Antibody mutations against pyrroline-5-carboxylate reductase from Rhodobacterales

Target sequence: MTLVADDLAQQALEIWEVTRDDDIFDQVTKIIGTSSQTLEEAFKTAVRVRRAEKRAREMLAEEKAKLGKG

Starting Fv, with VH and VL each numbered sequentially: VH: EVQLVESGGGLVQPGGSLRLSCAASGFTFSLYSIHWVRQAPGKGLEWVGWIFTLLDMTNYADSVKGRFTISADTSKNTAYLQMNSLRAEDTAVYYCARKGGERTSGGRRITELAYWGQGTLVTVSS VL: DIQMTQSPSSLSASVGDRVTITCRASQDIKNFLAWYQQKPGKAPKLLIYSASNLLSGVPSRFSGSGSGTDFTLTISSLQPEDFATYYCQQHYSDPYTFGQGTKVEIK

Structure prediction before any mutation:
């Protein structure tokens, strides 16, 4: 369940990175939510986690760059 | 017809709190993020934050992070901006806007702020 | 954060003039750039989406161009109803920053 949800989230976010259109998240949740609310909630969580992780990594990269500049 | 109507603006003292409402109609509320944008008198537009209820996500500008909270009641198609620890520089007209519009060729929606409310004035003054 | 710098801050023009407003992003935002028009006491109105596409109902005298970091809004023949303030906005990443605005005034 968690591995499947995370894989779907990764793929949806790859599409979103190109389009900036949030509709991809609705499309996925409609498809999986028809048969599994558990998978749907796991997918939404995975999207939130991956977006938060990306933002945190960007902030850390900026802080590391500041150290290099002295 | 897509409509957004802000309310709740008024006069408040520094350090005070105020809650704004953004009543939405004419669309499925959970499918679009709702953004708050403010404009100080005689100044430019400043993005404040957004909420996307489909994913239960929010984000905020650094200038308001920790003081402002965006929430929604999907049963009422209404977003809220809770403003705490208000400062004089928070004085502005506050707009809500919907990200996303009609689909274009290729089936994707436009991703800009296509629909705006009329704005509500918040004045933070001693 | 991505900084958006508009030029000029204001301009005076006559009806019929060609007007050009520029917007520069501090980093690559691809084509995730919008142009808005705002008249006094009104909410902003979306004119151009994806840097260069005219929103339905917007007069064809408006056009947008550019990608990456350098963008331009052009009004080919200024009309009386075009005297307003114009804003660019990036929506590549939050915070979704606006340019400082360009006020277009009657000469």
């Amino acid at each position: 369940m968690t591995l499947v949800a995370d894989d779907l989230a990764q793929q949806a976010l790859e599409i979103w990175e190109v389009t900036r259109d949030d509709d991809i998240f609705d499309q996925v949740t409609k498809i999986i939510g028809t048969s599994s609310q558990t998978l749907e909630e796991a997918f939404k969580t995975a999207v939130r986690v991956r977006r938060a992780e990306k933002r945190a990594r960007e902030m850390l990269a900026e802080e590391k760059a500041k150290l290099g500049k002295g | 017809e897509v409509q957004l109507v802000e309310s709740g603006g008024g006069l408040v003292q520094p350090g005070g709190s105020l809650r704004l409402s953004c009543a939405a109609s004419g669309f499925t509320f959970s499918l679009y993020s709702i953004h708050w944008v403010r404009q100080a008198p005689g100044k430019g537009l400043e993005w404040v934050g957004w909420i996307f209820t489909l994913l239960d996500m929010t984000n905020y500008a650094d200038s308001v992070k920790g003081r402002f909270t965006i929430s929604a009641d999907t049963s009422k198609n209404t977003a809220y901006l809770q403003m705490n620890s208000l400062r004089a520089e928070d004085t502005a007209v506050y707009y809500c806007a919907r990200k996303g519009g009609e689909r274009t060729s290729g089936g994707r929606r436009i991703t800009e702020l296509a629909y705006w409310g009329q704005g509500t004035l918040v004045t933070v003054s001693s | 954060d991505i900084q958006m710098t508009q030029s000029p801050s204001s301009l005076s023009a006559s009806v019929g003039d060609r007007v050009t407003i520029t917007c520069r992003a501090s980093q690559d935002i691809k084509n995730f750039l919008a142009w808005y028009q705002q008249k006094p006491g009104k909410a902003p109105k979306l004119l151009i989406y994806s840097a260069s596409n005219l929103l339905s109902g917007v007069p064809s005298r408006f056009s947008g161009s550019g990608s990456g970091t350098d963008f331009t809004l052009t009004i080919s023949s200024l009309q009386p109803e075009d005297f307003a303030t114009y804003y660019c906005q990036q929506h590549y990443s939050d915070p979704y920053t606006f340019g400082q605005g360009t006020k277009v005034e009657i000469k």

All structures and binding outcomes here come from computation rather than experiment.

Trial 1. Problem: In CDR-H3 of the starting design, VH Arg108 rests against target Thr19, while VH Arg109 salt-bridges and hydrogen-bonds to target Asp21 and lies against Asp23. What does VH Arg108Pro+Arg109Gln do? Solution: It is predicted to impair binding severely, and no reliable complex emerges. Losing positive charge beside an acidic patch could be responsible, as could proline's constraint on the loop.

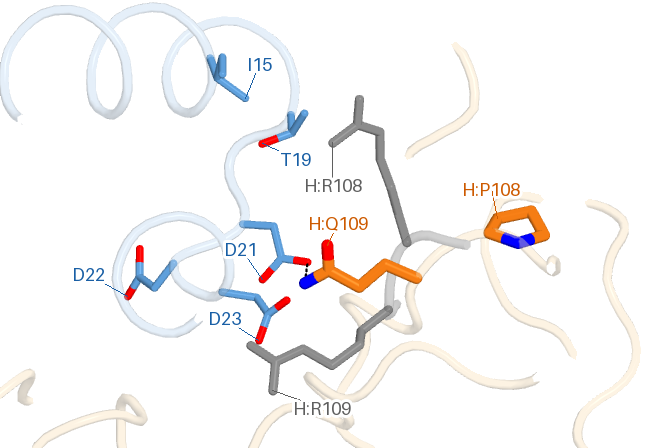
VH Arg108Pro+Arg109Gln near target Thr19, Asp21 and Asp23, with old side chains gray, new ones orange and target residues blue. The close-ups each come from a single predicted structure, whose polar contacts are dashed; the description keeps to bonds found in a majority of the models.

Trial 2. Problem: VL His91, in CDR-L3, only grazes target Arg20. How does VL His91Asn fare? Solution: Predicted affinity is lower. Asparagine also grazes Arg20, but VH Lys99 loses its bonds to the target's Arg20 backbone and Asp22. The histidine may help position CDR-H3.

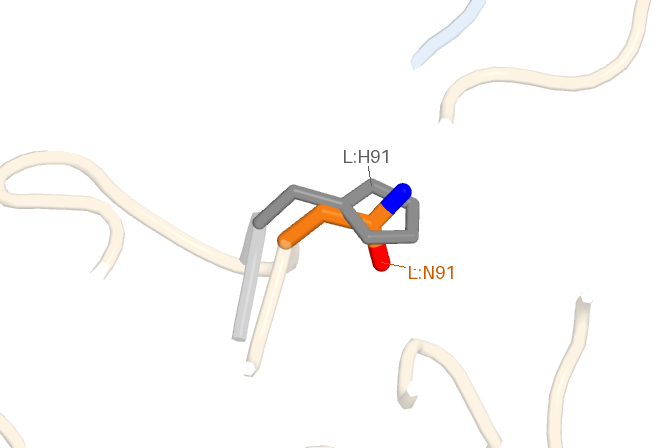
VL His91Asn, with no target residue close enough to draw.

Trial 3. Problem: What happens when VH Arg109Ser alone replaces the arginine that pairs with target Asp21? Solution: The variant comes out far behind in the prediction, with no dependable pose. Serine cannot form a salt bridge, and the starting design appears to rely on this one.

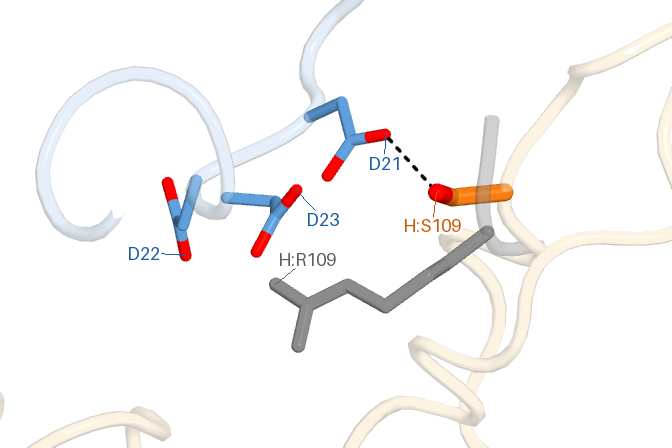
VH Arg109Ser beside target Asp21, Asp22 and Asp23.

Trial 4. Problem: VH Trp50 in CDR-H2 brushes target Arg51, and VL His91 brushes target Arg20. What is the effect of VH Trp50Tyr + VL His91Glu? Solution: The pair is predicted to be harmful. Both new residues stay marginal, and VH Lys99 again loses its bonds to Arg20 and Asp22. That repetition points toward VL position 91, although the tyrosine may contribute.

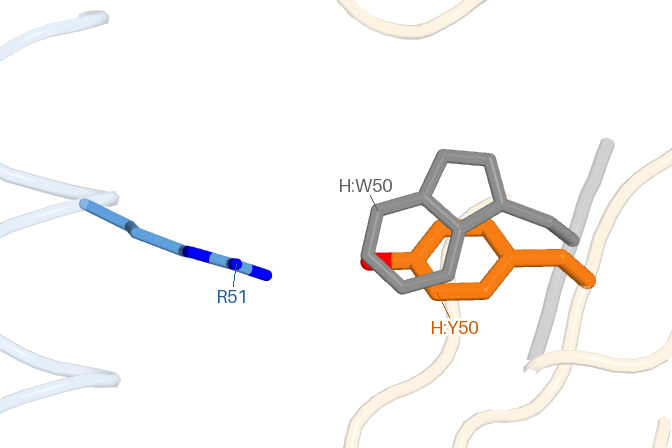
VH Trp50Tyr near target Arg51.

Trial 5. Problem: In CDR-L3, VL Tyr92 lies against target Arg20 and hydrogen-bonds to it through its own backbone, while VL Asp94 just reaches target Arg55. How does VL Tyr92Asn+Asp94Pro compare? Solution: Predicted affinity is much lower. Asparagine keeps the backbone bond but loses the ring's packing, and proline makes no lasting contact. Despite gains elsewhere, CDR-H2 loses contacts with target Asp26 and Arg48. Either mutation could be responsible.

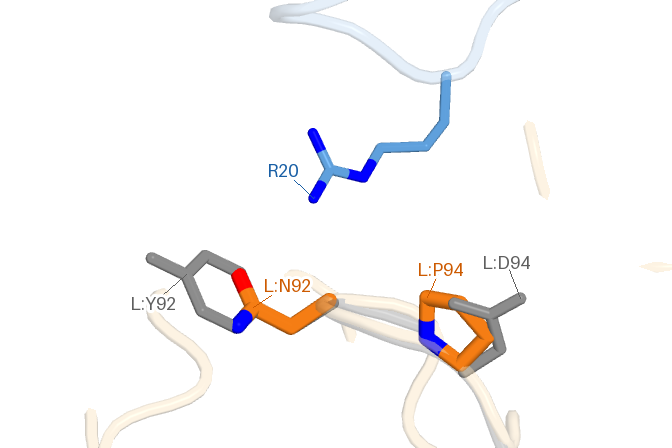
VL Tyr92Asn+Asp94Pro near target Arg20, with the old binder overlaid on the new pose.

Trial 6. Problem: VL Phe32, in CDR-L1, sits against target Thr19 and Arg20. What follows from VL Phe32Leu? Solution: It is predicted to impair binding greatly, leaving the pose uncertain. Leucine is also hydrophobic, so the site probably needs the broad, flat face of a ring.

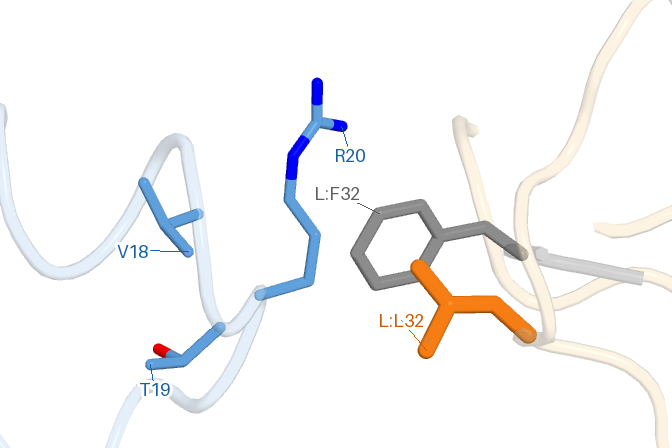
VL Phe32Leu beside target Val18, Thr19 and Arg20.

Trial 7. Problem: In CDR-H3, VH Glu102 has no stable contact with the target, and VH Arg108 rests on target Thr19. What does VH Glu102Arg+Arg108His do? Solution: It is predicted to improve binding greatly and becomes the current lead. VH Arg102 salt-bridges to target Asp23 and lies against Gln27, while VH His108 makes no lasting contact. The pose shifts, bringing VH Tyr32 onto target Asp22 and Asp23 at the cost of some CDR-H2 contacts. Reversing a negative charge near these aspartates plausibly helps, but neither mutation is tested alone.

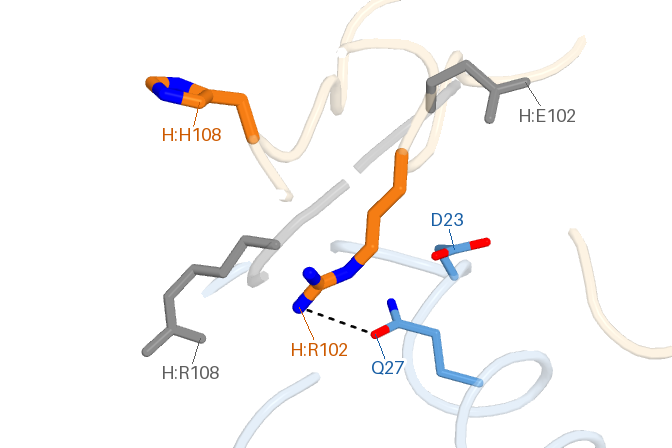
VH Glu102Arg+Arg108His near target Asp23 and Gln27, with the old binder overlaid on the new pose.

Trial 8. Problem: In the current lead, VH Tyr32 of CDR-H1 nestles against target Asp22, Asp23 and Asp26, hydrogen-bonding to Asp23 and Asp26. How does VH Tyr32Phe fare? Solution: It comes out behind in the prediction. The ring keeps its packing but the hydrogen bonds disappear, suggesting that the hydroxyl is valuable among these carboxylates.

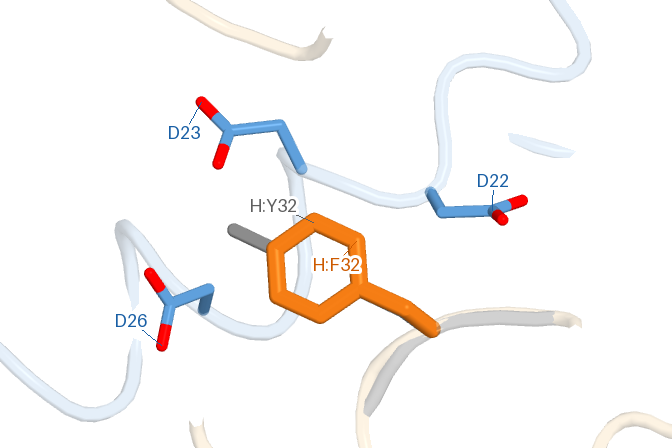
VH Tyr32Phe among target Asp22, Asp23 and Asp26.

Trial 9. Problem: VH Met57, in CDR-H2, lies against target Trp16 and Arg51. What is the effect of VH Met57Glu? Solution: Predicted affinity is higher, and the mutation joins the current lead. Glutamate forms salt bridges with target Arg51 and Arg55, and neighboring VH Asp56 pairs with target Arg48, although VH Leu55 leaves target Phe25. Negative charge seems to suit this arginine-rich helix face better than a neutral side chain does.

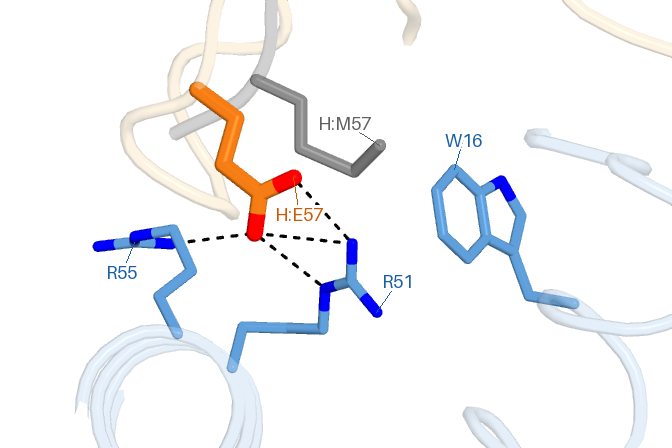
VH Met57Glu near target Trp16, Arg51 and Arg55.

Trial 10. Problem: In CDR-H1, VH Leu31 touches target Asp26 and Thr29, and VH Tyr32 hydrogen-bonds to target Asp23 and Asp26. How does VH Leu31Tyr+Tyr32His compare with the current lead? Solution: The pair is predicted to be very harmful. The new tyrosine meets target Asp26 and Lys30, but histidine makes no steady contact, and VH Arg102 loses its hold on Asp23 and Gln27. Histidine may be too short to replace tyrosine, though the extra bulk at position 31 could also matter.

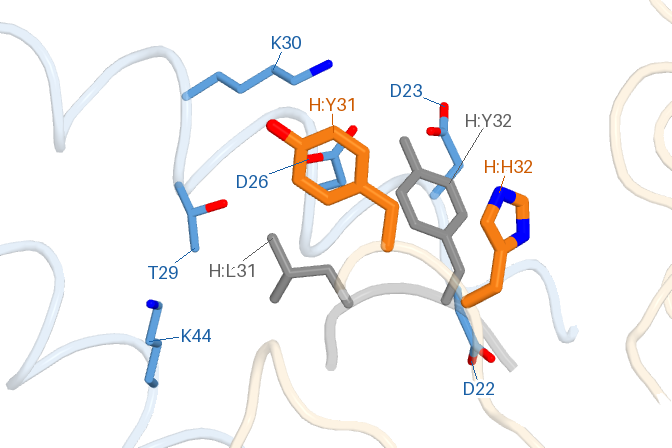
VH Leu31Tyr+Tyr32His near target Asp23, Asp26, Thr29 and Lys30.

Trial 11. Problem: The backbone of VH Arg102 now hydrogen-bonds to target Asp23, and the residue lies along Gln27. VH Arg109 touches target Thr19 and salt-bridges to Asp21. What does VH Arg102Lys+Arg109Ser do? Solution: It is predicted to be harmless but offers no gain, so the current lead stays. Lysine only skims Asp23 and Gln27, while serine hydrogen-bonds to Asp21. Unlike in trial 3, serine is tolerated, perhaps because position 102 now supplies positive charge and VH Tyr32 helps anchor the pose.

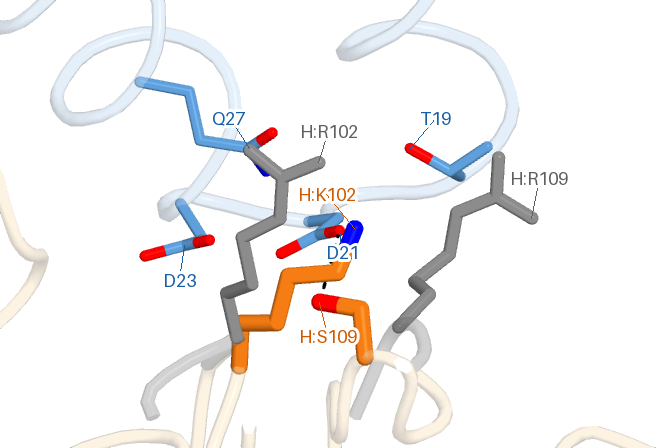
VH Arg102Lys+Arg109Ser near target Thr19, Asp21, Asp23 and Gln27.

Trial 12. Problem: VH Ser33, in CDR-H1, hydrogen-bonds to target Asp22 through its side chain and backbone, and VH Arg102 contacts target Asp23 and Gln27. What follows from VH Ser33Asn+Arg102Ser? Solution: Predicted affinity is far lower. Asparagine keeps only the backbone bond. VH Ser102 hydrogen-bonds to target Asp21 and Asp23 but carries no charge, and the salt bridge from VH Asp56 to target Arg48 breaks. Losing the hydroxyl at 33, the charge at 102, or both may explain the drop.

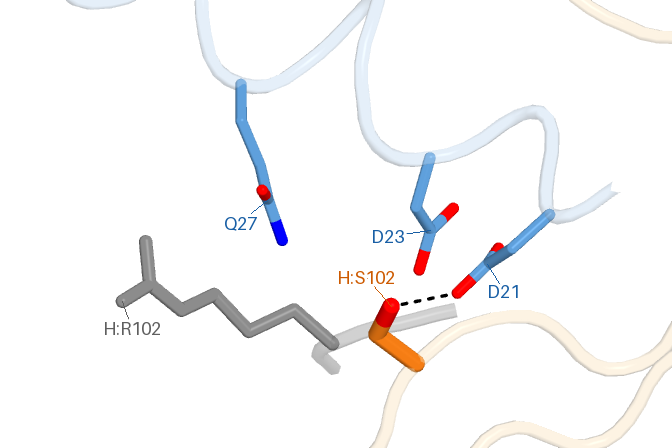
VH Arg102Ser near target Asp21, Asp23 and Gln27.

Trial 13. Problem: VH Leu54, in CDR-H2, fits against target Phe25, Lys44 and Val47. How does VH Leu54Glu fare? Solution: It comes out far behind in the prediction, and no credible pose is found. Despite the nearby lysine, this patch is largely nonpolar, and burying a carboxylate there is probably costly.

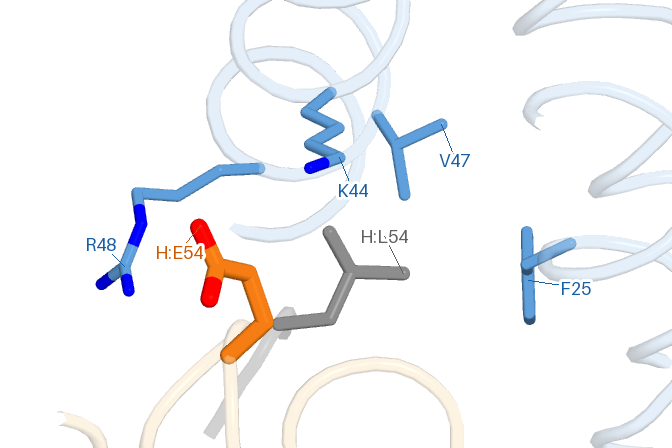
VH Leu54Glu near target Phe25, Lys44, Val47 and Arg48, overlaid on the earlier design's pose.

Trial 14. Problem: VH Leu31 rests on target Asp26 and Thr29, while VH Glu57 pairs with target Arg51 and Arg55. What is the effect of VH Leu31Tyr+Glu57Trp? Solution: It is predicted to impair binding sharply, and the complex cannot be modelled reliably. Tryptophan cannot make glutamate's salt bridges, and both mutations add bulk. Tyrosine at 31 also appears in trial 10, but its own effect is never isolated.

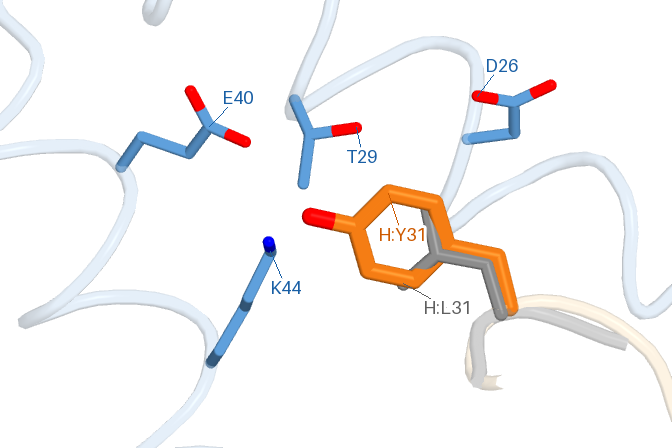
VH Leu31Tyr near target Asp26, Thr29 and Lys44, overlaid on the earlier design's pose.

Trial 15. Problem: VH Leu54 sits against target Phe25, Lys44 and Val47, and VH Arg102 engages target Asp23 and Gln27. What does VH Leu54Trp+Arg102Gln do? Solution: The combination is predicted to be strongly harmful. Tryptophan keeps leucine's partners, reaches target Phe43 and bonds through its backbone to Arg48. Glutamine, however, makes no stable contact, and VH Tyr32 loses packing on target Asp22 and Asp23. The missing charge or displacement by the larger ring may outweigh the added contacts.

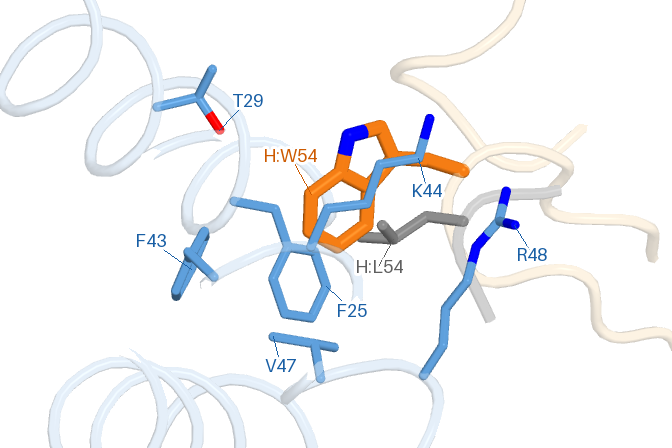
VH Leu54Trp near target Phe25, Phe43, Lys44, Val47 and Arg48.

Trial 16. Problem: VH Phe52, in CDR-H2, lies against target Trp16, Asp22 and Phe25, and VH Arg109 salt-bridges to target Asp21. How does VH Phe52Met+Arg109Ser compare? Solution: Predicted affinity is much lower. Methionine trades Trp16 for target Arg51, serine scarcely reaches Asp21, and the pose shifts, moving VH Leu31 off target Asp26 and Thr29. Since serine is tolerated in trial 11, the lost ring is the likelier cause, though that remains an inference.

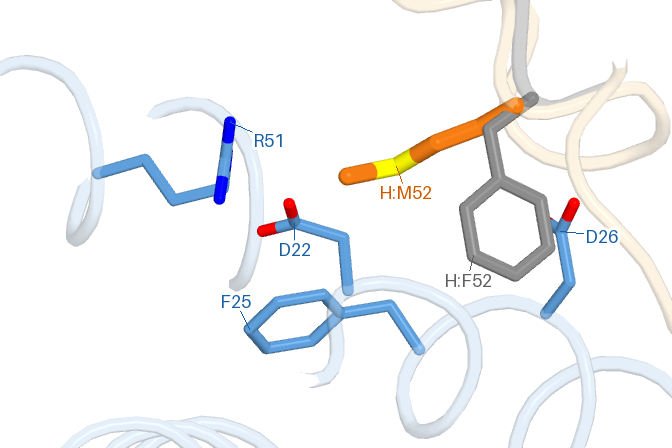
VH Phe52Met near target Asp22, Phe25 and Arg51, with the old binder overlaid on the new pose.

Trial 17. Problem: VH Thr53, in CDR-H2, hydrogen-bonds through its backbone to target Arg48. What follows from VH Thr53Tyr? Solution: Predicted affinity is essentially unchanged, and the current lead is kept. Tyrosine makes the same backbone bond and adds no contact, so the side chain seems to matter little.

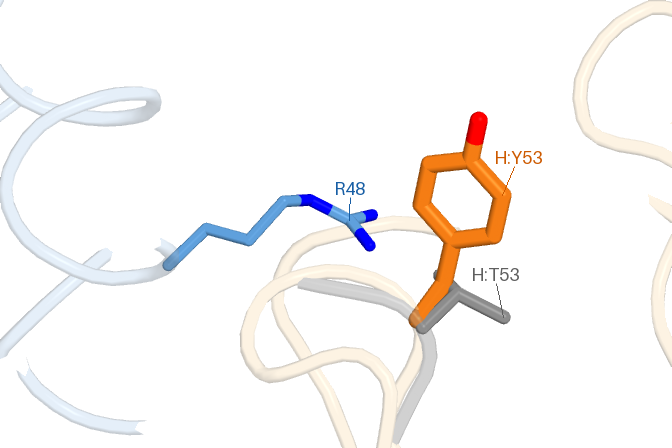
VH Thr53Tyr near target Arg48.

Trial 18. Problem: VH Ser33 hydrogen-bonds to target Asp22, and VH Gly100 in CDR-H3 lightly touches target Asp23. How does VH Ser33Gly+Gly100Thr fare? Solution: It comes out behind in the prediction. Glycine keeps only the backbone bond to Asp22, threonine makes no lasting contact, and VH Arg102 loses Asp23 and Gln27. The missing hydroxyl may be costly, or threonine may reshape CDR-H3.

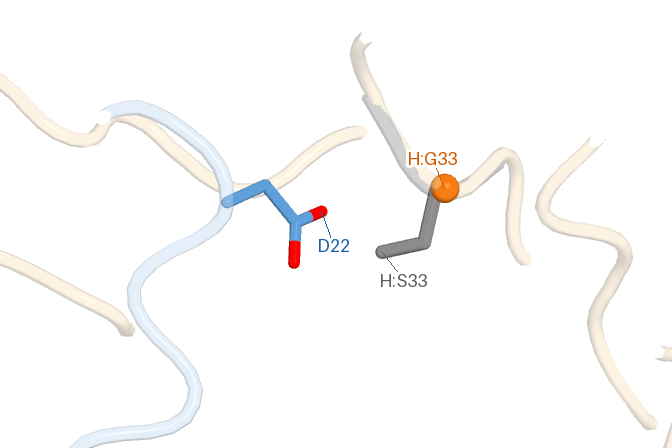
VH Ser33Gly beside target Asp22.

The best design overall carries VH Met57Glu+Glu102Arg+Arg108His, from trials 7 and 9. It has a confidently modelled interface and is predicted to bind far better than the starting Fv.

Its sequence is: VH: EVQLVESGGGLVQPGGSLRLSCAASGFTFSLYSIHWVRQAPGKGLEWVGWIFTLLDETNYADSVKGRFTISADTSKNTAYLQMNSLRAEDTAVYYCARKGGRRTSGGHRITELAYWGQGTLVTVSS VL: DIQMTQSPSSLSASVGDRVTITCRASQDIKNFLAWYQQKPGKAPKLLIYSASNLLSGVPSRFSGSGSGTDFTLTISSLQPEDFATYYCQQHYSDPYTFGQGTKVEIK

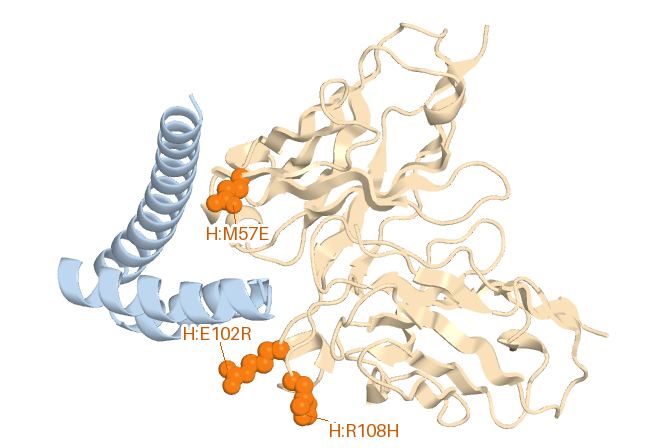
The whole final complex, with the target pale blue, the binder pale orange and side chains that differ from the start as orange spheres.

For this target, the predictions favor matching two oppositely charged regions. The target's acidic stretch of Asp21, Asp22, Asp23 and Asp26 suits a positive residue at VH 102, tyrosine at VH 32 and probably serine at VH 33. VH Arg109 pairs with Asp21 and appears most important before the changes of trial 7. The target's Arg48, Arg51 and Arg55 suit the carboxylates of VH Asp56 and Glu57.

Between these regions, the predictions favor nonpolar packing, with VH Phe52 against target Trp16 and Phe25, and VH Leu54 against target Phe25 and Val47. At the edges, they favor keeping VH Leu31 by target Thr29, VL Phe32 by target Thr19, and VL His91 as likely indirect support, while VH 53 accepts threonine or tyrosine. They argue against a carboxylate at VH 54, removing the ring at VL 32 or the hydroxyl at VH 32, and, less certainly, neutralizing VH 102 or adding bulk at VH 31.